The target is a WXG100 family type VII secretion target from Planctomycetota.

Target sequence: MSTRCRHDLNGSITQLQSTLSRWREAKAVVLESWSDQTAAKFLEESLGGTEEVLTRMHAQLLEAAELVRSLEKRVQDTDESASW

Starting minibinder: NSNKLPGGYTPLELLSIIEVGLNELYRAVERVHESVDDSSDGILAEIDEAFDVIEKAKKSVKKLKKKLA

In silico complex, binder last:
Amino acid sequence: MSTRCRHDLNGSITQLQSTLSRWREAKAVVLESWSDQTAAKFLEESLGGTEEVLTRMHAQLLEAAELVRSLEKRVQDTDESASW
Amino acid sequence: NSNKLPGGYTPLELLSIIEVGLNELYRAVERVHESVDDSSDGILAEIDEAFDVIEKAKKSVKKLKKKLA
């Protein structure tokens, strides 16, 4: 696996995090601005699943990226004294 | 629905803000999908679920916008 592929994944994860942060802020503004409680509850319920799924996906991606980095570091440390 | 809400936004403007956000989320998930190794079946399933919930949310918002228009 190339270093460029790992950088592309980390970049896309960071962009997802930034986009999720903007989404949360936009959702909060909309829900705070909407005085009709029935419509606001409908929107919160319709949008809540989106945030939950994407937050879980983001956490899983961070774990996968961290595991890859940790394994690459162990291989690099071994290569300084031996070859594969 | 009323023309204006506290803060100066109309309901249609608020729904458009949500639609823009959902489109941005969709594009961000697309970039993640293009960057993952296809050997990660669990992550690919999560990505597919993310596309699905975003599309369902977009349909719900569009339906409400048509009702208010």
């Amino acid at each position: 696996m190339s270093t460029r592929c790992r950088h592309d994944l980390n970049g896309s994860i960071t962009q997802l995090q930034s986009t999720l942060s903007r989404w949360r802020e936009a959702k909060a503004v909309v829900l705070e601005s909407w005085s009709d409680q029935t419509a606001a509850k409908f929107l919160e319920e319709s949008l809540g699943g989106t945030e939950e799924v994407l937050t879980r996906m983001h956490a899983q991606l961070l774990e996968a990226a961290e595991l890859v980095r940790s394994l690459e570091k162990r291989v690099q440390d071994t290569d300084e004294s031996a070859s594969w | 629905n009323s023309n204006k809400l506290p803060g100066g936004y109309t309901p249609l403007e608020l729904l458009s803000i949500i639609e823009v956000g959902l489109n941005e989320l969709y594009r961000a998930v697309e970039r993640v999908h293009e960057s993952v190794d296809d050997s990660s079946d669990g992550i690919l399933a999560e990505i597919d679920e993310a596309f699905d919930v975003i599309e369902k949310a977009k349909k719900s918002v569009k339906k409400l916008k048509k009702k208010l228009a």

All structures and binding outcomes here are computed predictions, not laboratory measurements.

Q: The first trial changes the binder's S to Y at position 35 and I to F at position 43. S35 touches target D8 and L9 and hydrogen bonds to S12, while I43 rests against target L61. What do these substitutions do to binding?

A: They impair predicted binding, so the starting design remains the current lead. Y35 loses the hydrogen bond, and although F43 also reaches target Q60 and A64, nearby binder E46 loses some packing. The added bulk may fit this end poorly.

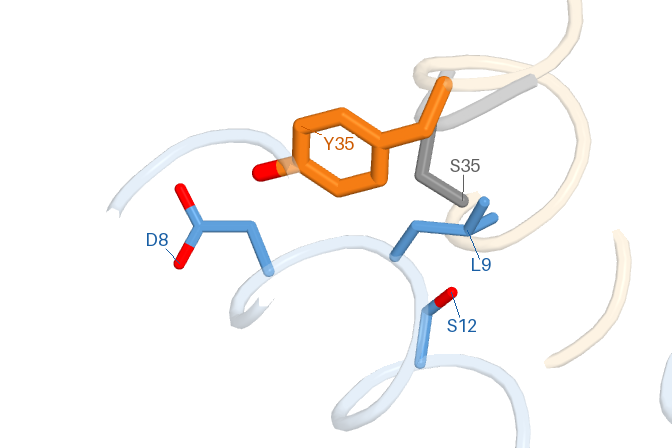
S to Y at position 35, with the old side chain gray, the new one orange, and target D8, L9 and S12 blue. Only one of the repeated predictions is pictured each time, with dashes for its possible hydrogen bonds; the text goes by what most predictions agree on, which may be fewer bonds.

Q: Binder L25 sits among target T19, L20, W23 and L54, and binder V53 meets target T50 and V53. Do L to F at position 25 and V to L at position 53 leave binding unchanged?

A: No, predicted binding goes down. F25 adds target T50 and L53 adds target G49, but binder L15, I17 and V32 lose contacts. The larger side chains may shift how the helices meet.

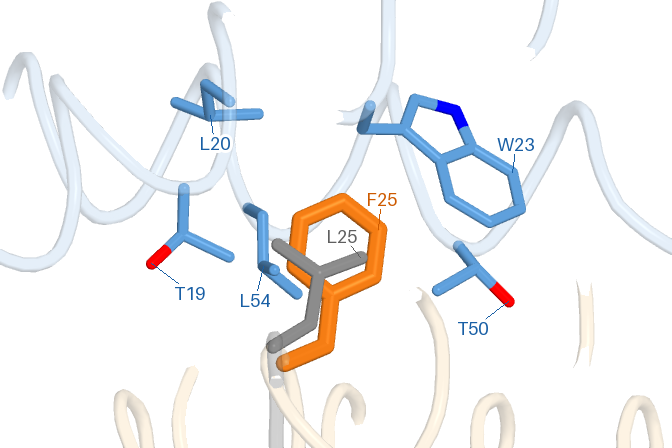
L to F at position 25, with target T19, L20, W23, T50 and L54.

Q: Binder V32 nestles against target S12, L16 and L61. With V to T at position 32, does the variant retain less affinity than the current lead?

A: No, its predicted affinity is about the same, and the lead stands. T32 keeps only target L61, but threonine's resemblance to valine in shape may make it tolerable.

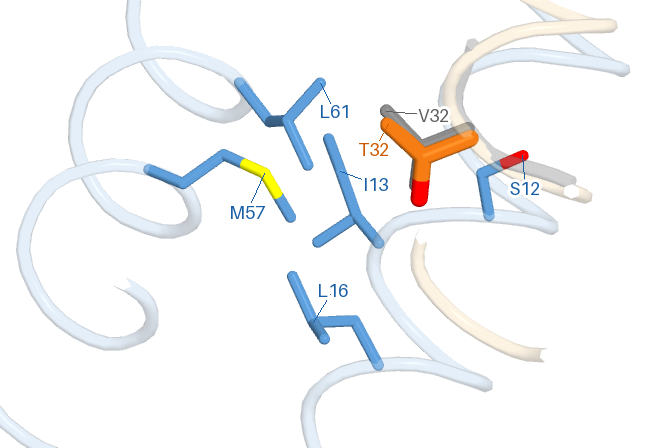
V to T at position 32, with target S12, I13, L16, M57 and L61.

Q: On the binder's second helix, I54 leans on target L54. Is a variant with I to R at position 54 going to bind worse?

A: Yes, it is predicted to bind worse. R54 finds no stable partner, and neighboring binder V53 loses its backbone hydrogen bond to target T50. A charged side chain probably suits this hydrophobic spot poorly.

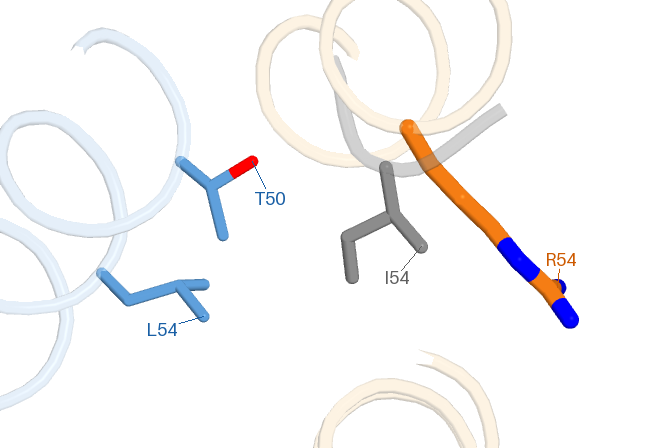
I to R at position 54, with target T50 and L54.

Q: Binder V29 touches target M57, and binder R31 hydrogen bonds to target Q15. Do V to M at position 29 and R to V at position 31 compromise binding?

A: No, the prediction roughly matches the current lead, which is kept. M29 extends to target L16 and L54, while V31 trades target Q15 for S12. Extra hydrophobic packing may offset the lost hydrogen bond, or neither change may matter much.

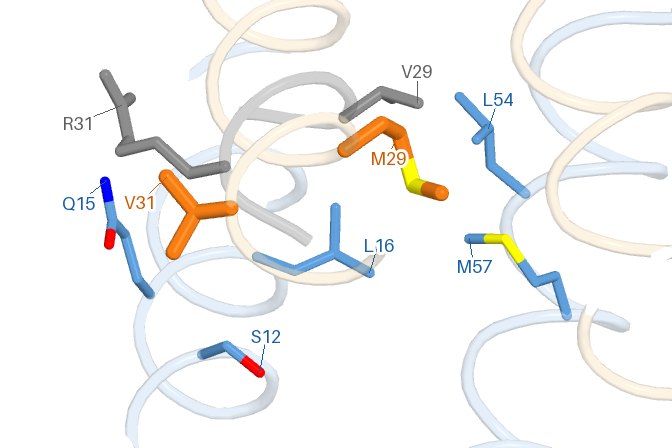
V to M at position 29 and R to V at position 31, with target S12, Q15, L16, L54 and M57.

Q: Early in the binder's first helix, P11 lies against target W34. What does P to F at position 11 do to binding?

A: It greatly impairs predicted binding. F11 still touches W34, but binder L15 loses target L43, and distant binder R31 loses target Q15. Accommodating the large ring may displace the helix.

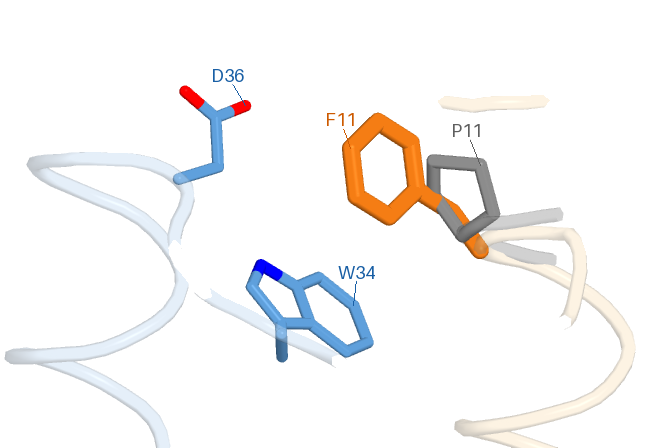
P to F at position 11, with target W34 and D36.

Q: In the same helix, V20 has no consistent target contact, and G21 just grazes target W23. Do V to S at position 20 and G to D at position 21 leave binding unchanged?

A: No, predicted binding drops sharply. The variant cannot be placed reliably on the target, so its contacts are unknown. One possibility is that aspartate forces bulk and charge into a tight space beside W23, though the serine could also contribute.

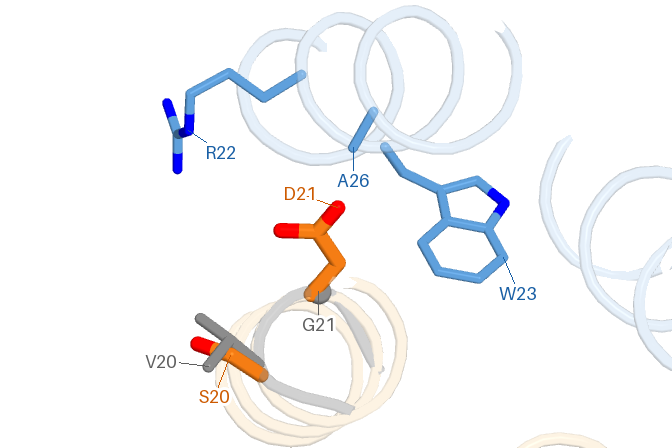
V to S at position 20 and G to D at position 21, overlaid on the earlier design's pose, with target R22, W23 and A26.

Q: Binder E46 touches target M57 and Q60 and forms a salt bridge with R56. Binder V53 lies against target T50 and V53. With E to T at position 46 and V to K at position 53, does the variant retain less affinity?

A: No, it is predicted to hold more, and it becomes the current lead. T46 gives up the salt bridge but hydrogen bonds to target Q60. K53 meets target G49 and V53 and keeps the backbone hydrogen bond to T50. The new polar contact may help, as may lysine's long carbon stem, but this trial cannot separate them.

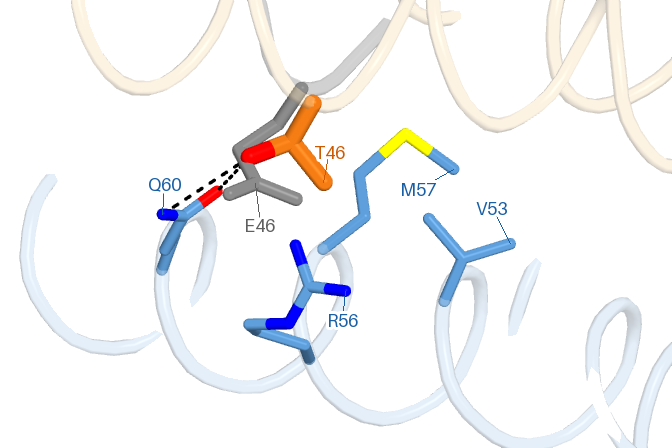
E to T at position 46, with target V53, R56, M57 and Q60.

Q: Binder P11 touches target W34, and binder L14 spans target V30, S33 and W34. Is a variant with P to M at position 11 and L to V at position 14 going to bind worse?

A: Yes, far worse in the prediction. Both new residues reach W34, but V14 misses S33, and binder L68 loses W34. The packing around this tryptophan probably suffers, through either substitution or both.

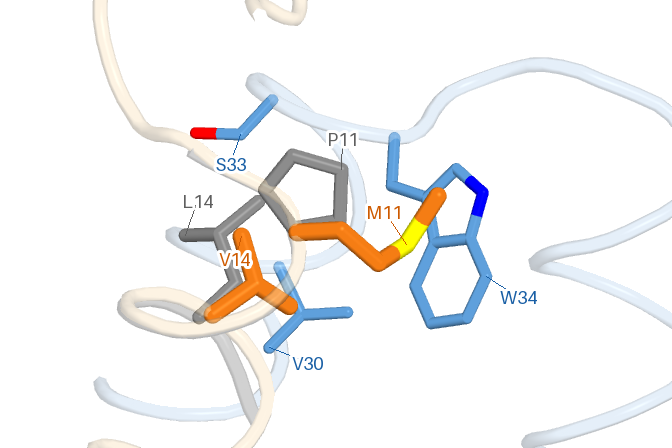
P to M at position 11 and L to V at position 14, with target V30, S33 and W34.

Q: Binder S35 touches target D8 and hydrogen bonds to S12, while binder K53 lies along target G49, T50 and V53. Do S to H at position 35 and K to D at position 53 compromise binding?

A: Yes, they compromise predicted binding. H35 gains target L9 but lacks the hydrogen bond, and D53 keeps only target T50. Either the missing bond or aspartate's shorter reach could be responsible.

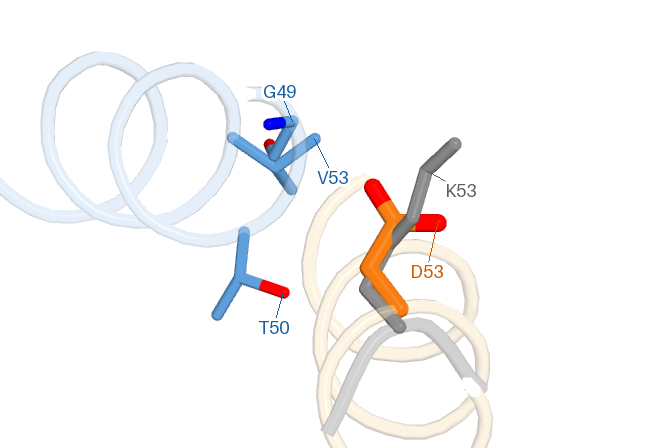
K to D at position 53, with target G49, T50 and V53.

Q: Binder L22 sits against target W23 and L47, and binder K53 against target G49 and V53. What do L to F at position 22 and K to S at position 53 do to binding?

A: They impair modelled binding. F22 reaches target T50, and S53 adds a hydrogen bond to it. However, S53 misses target G49 and V53, and binder I18 loses target W23, so lost packing may outweigh the gains.

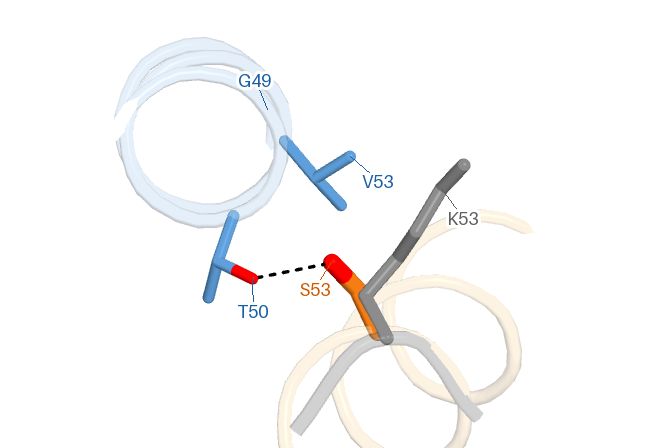
K to S at position 53, with target G49, T50 and V53.

Q: This trial returns to binder P11, beside target W34. Does P to I at position 11 leave binding unchanged?

A: Yes, predicted binding is essentially unchanged, and proline stays. I11 keeps the W34 contact, although binder L68 loses it. Proline itself seems dispensable, with isoleucine perhaps compact enough to fit where phenylalanine struggles.

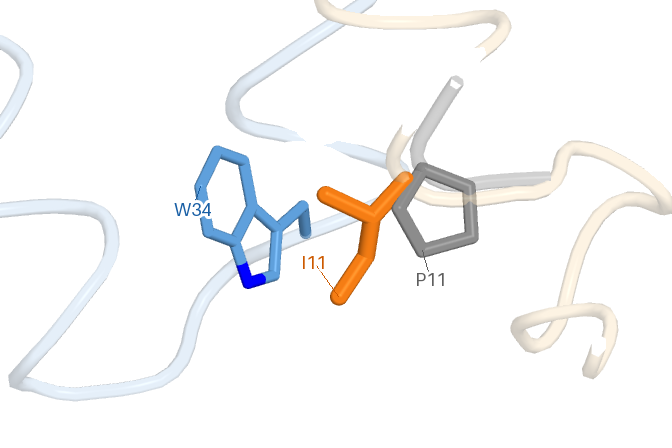
P to I at position 11, with target W34.

Q: Binder L15 and L68 approach target W34 from different helices. With L to F at position 15 and L to E at position 68, does the variant retain less affinity?

A: Yes, it is predicted to retain far less. No dependable bound arrangement emerges, so any explanation is tentative. Crowding from phenylalanine, or a charge in place of leucine, could disrupt the hydrophobic cluster around W34.

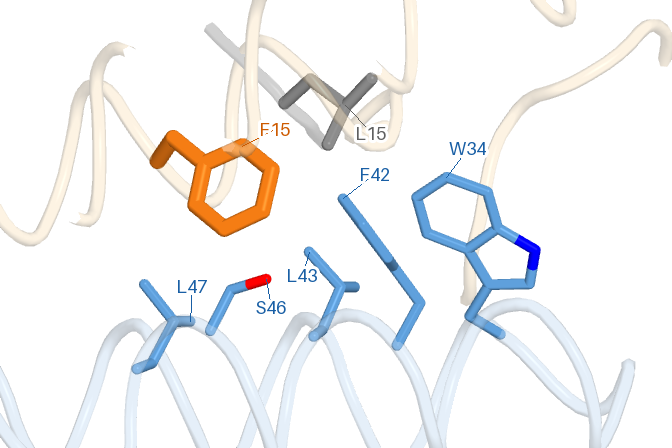
L to F at position 15, overlaid on the earlier design's pose, with target W34, F42, L43, S46 and L47.

Q: S60, on the binder's second helix, only brushes target F42 and S46. Is a variant with S to G at position 60 going to bind worse?

A: No, it is predicted to bind better, and G60 joins T46 and K53 in the current lead. Glycine itself makes little contact, but binder I18 gains target A26 and F42, and binder A28 gains target Q15. Some contacts go, including binder K53's backbone hydrogen bond to target T50. Removing the side chain may let the helices settle more snugly around F42.

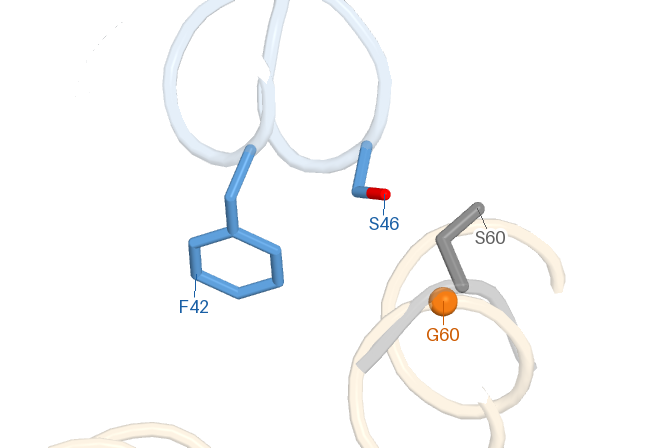
S to G at position 60, with target F42 and S46.

Q: Binder R31 now touches target G11 and S12, with hydrogen bonds to the G11 backbone and to target Q15. Does R to L at position 31 compromise binding?

A: No, predicted binding about matches the current lead, which keeps its arginine. L31 rests against target S12 and Q15 without those bonds, suggesting that they add little, perhaps because water competes for the same groups.

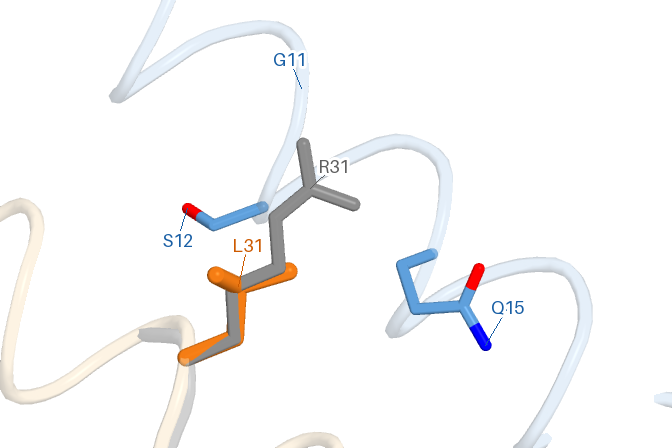
R to L at position 31, with target G11, S12 and Q15.

Q: Binder V29 contacts target M57, while binder G60 skims target F42 and S46. What do V to A at position 29 and G to A at position 60 do to binding?

A: They impair predicted binding. A29 scarcely reaches target L54 and M57. A60 now presses on F42, while binder I18 loses target A26 and F42. Lost packing at position 29, a methyl group acting as a spacer at position 60, or both could explain it.

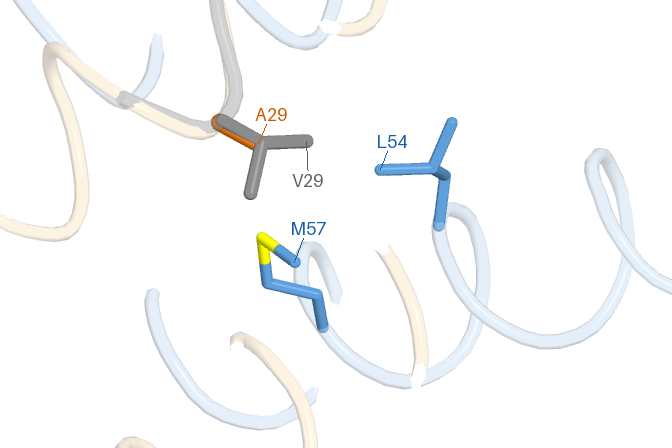
V to A at position 29, with target L54 and M57.

Q: L5, in the binder's opening loop, touches target S33 and W34. Does L to N at position 5 leave binding unchanged?

A: Yes, predicted binding is about the same, and leucine stays. N5 has no lasting target contact, while binder L14 picks up target V29. This loop contact appears to contribute little.

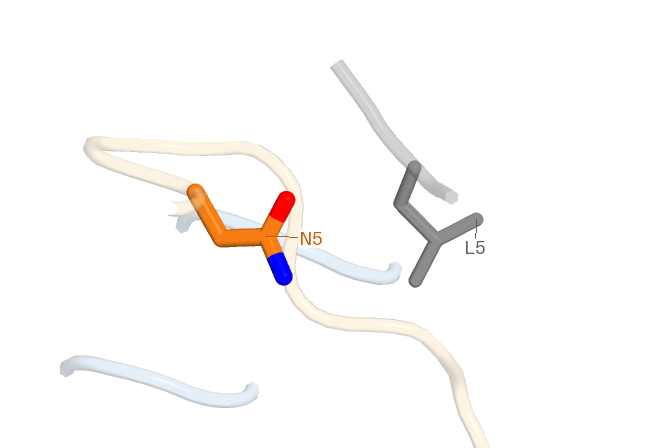
L to N at position 5, with the old binder overlaid on the new pose.

The best design overall carries E to T at position 46, V to K at position 53 and S to G at position 60. It is predicted to bind far better than the starting design, with a confidently modelled interface.

Final sequence: NSNKLPGGYTPLELLSIIEVGLNELYRAVERVHESVDDSSDGILATIDEAFDKIEKAKKGVKKLKKKLA

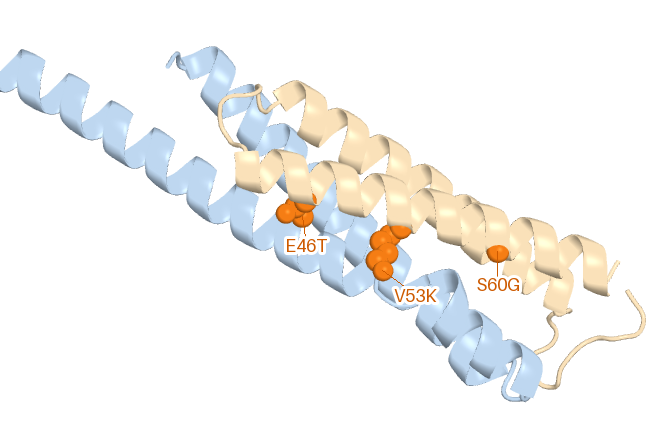
The whole final complex, with the target pale blue, the binder pale orange, and side chains that differ from the start as orange spheres.

For this target, the predictions favor a long hydrophobic face of moderately sized side chains. Binder P11, L14, L15 and L68 surround target W34, and binder I18, L22 and L25 cover target W23. Binder L15, I18, V61 and L64 meet target F42, while binder V29, V32, I43 and I47 line the patch around target M57 and L61. Position 11 accepts proline or isoleucine, and position 32 tolerates threonine. Glycine is favored at position 60, and keeping it at position 21 looks prudent, though that evidence comes from a paired substitution.

Among the polar positions, the predictions favor T46 and K53 as a pair and, more tentatively, a small hydrogen-bonding serine at position 35. Binder E24 and E49 form salt bridges with target R22 and R56, but no trial tests them. Positions 5 and 31 appear forgiving.

The predictions argue most directly against phenylalanine at position 11 and arginine at position 54. Paired substitutions also caution against shortening binder L14 or V29, putting charge at position 21 or 68, and adding aromatic bulk along the interface. A side chain that gains contacts of its own can cost others elsewhere, so the fit of the whole face appears to matter most.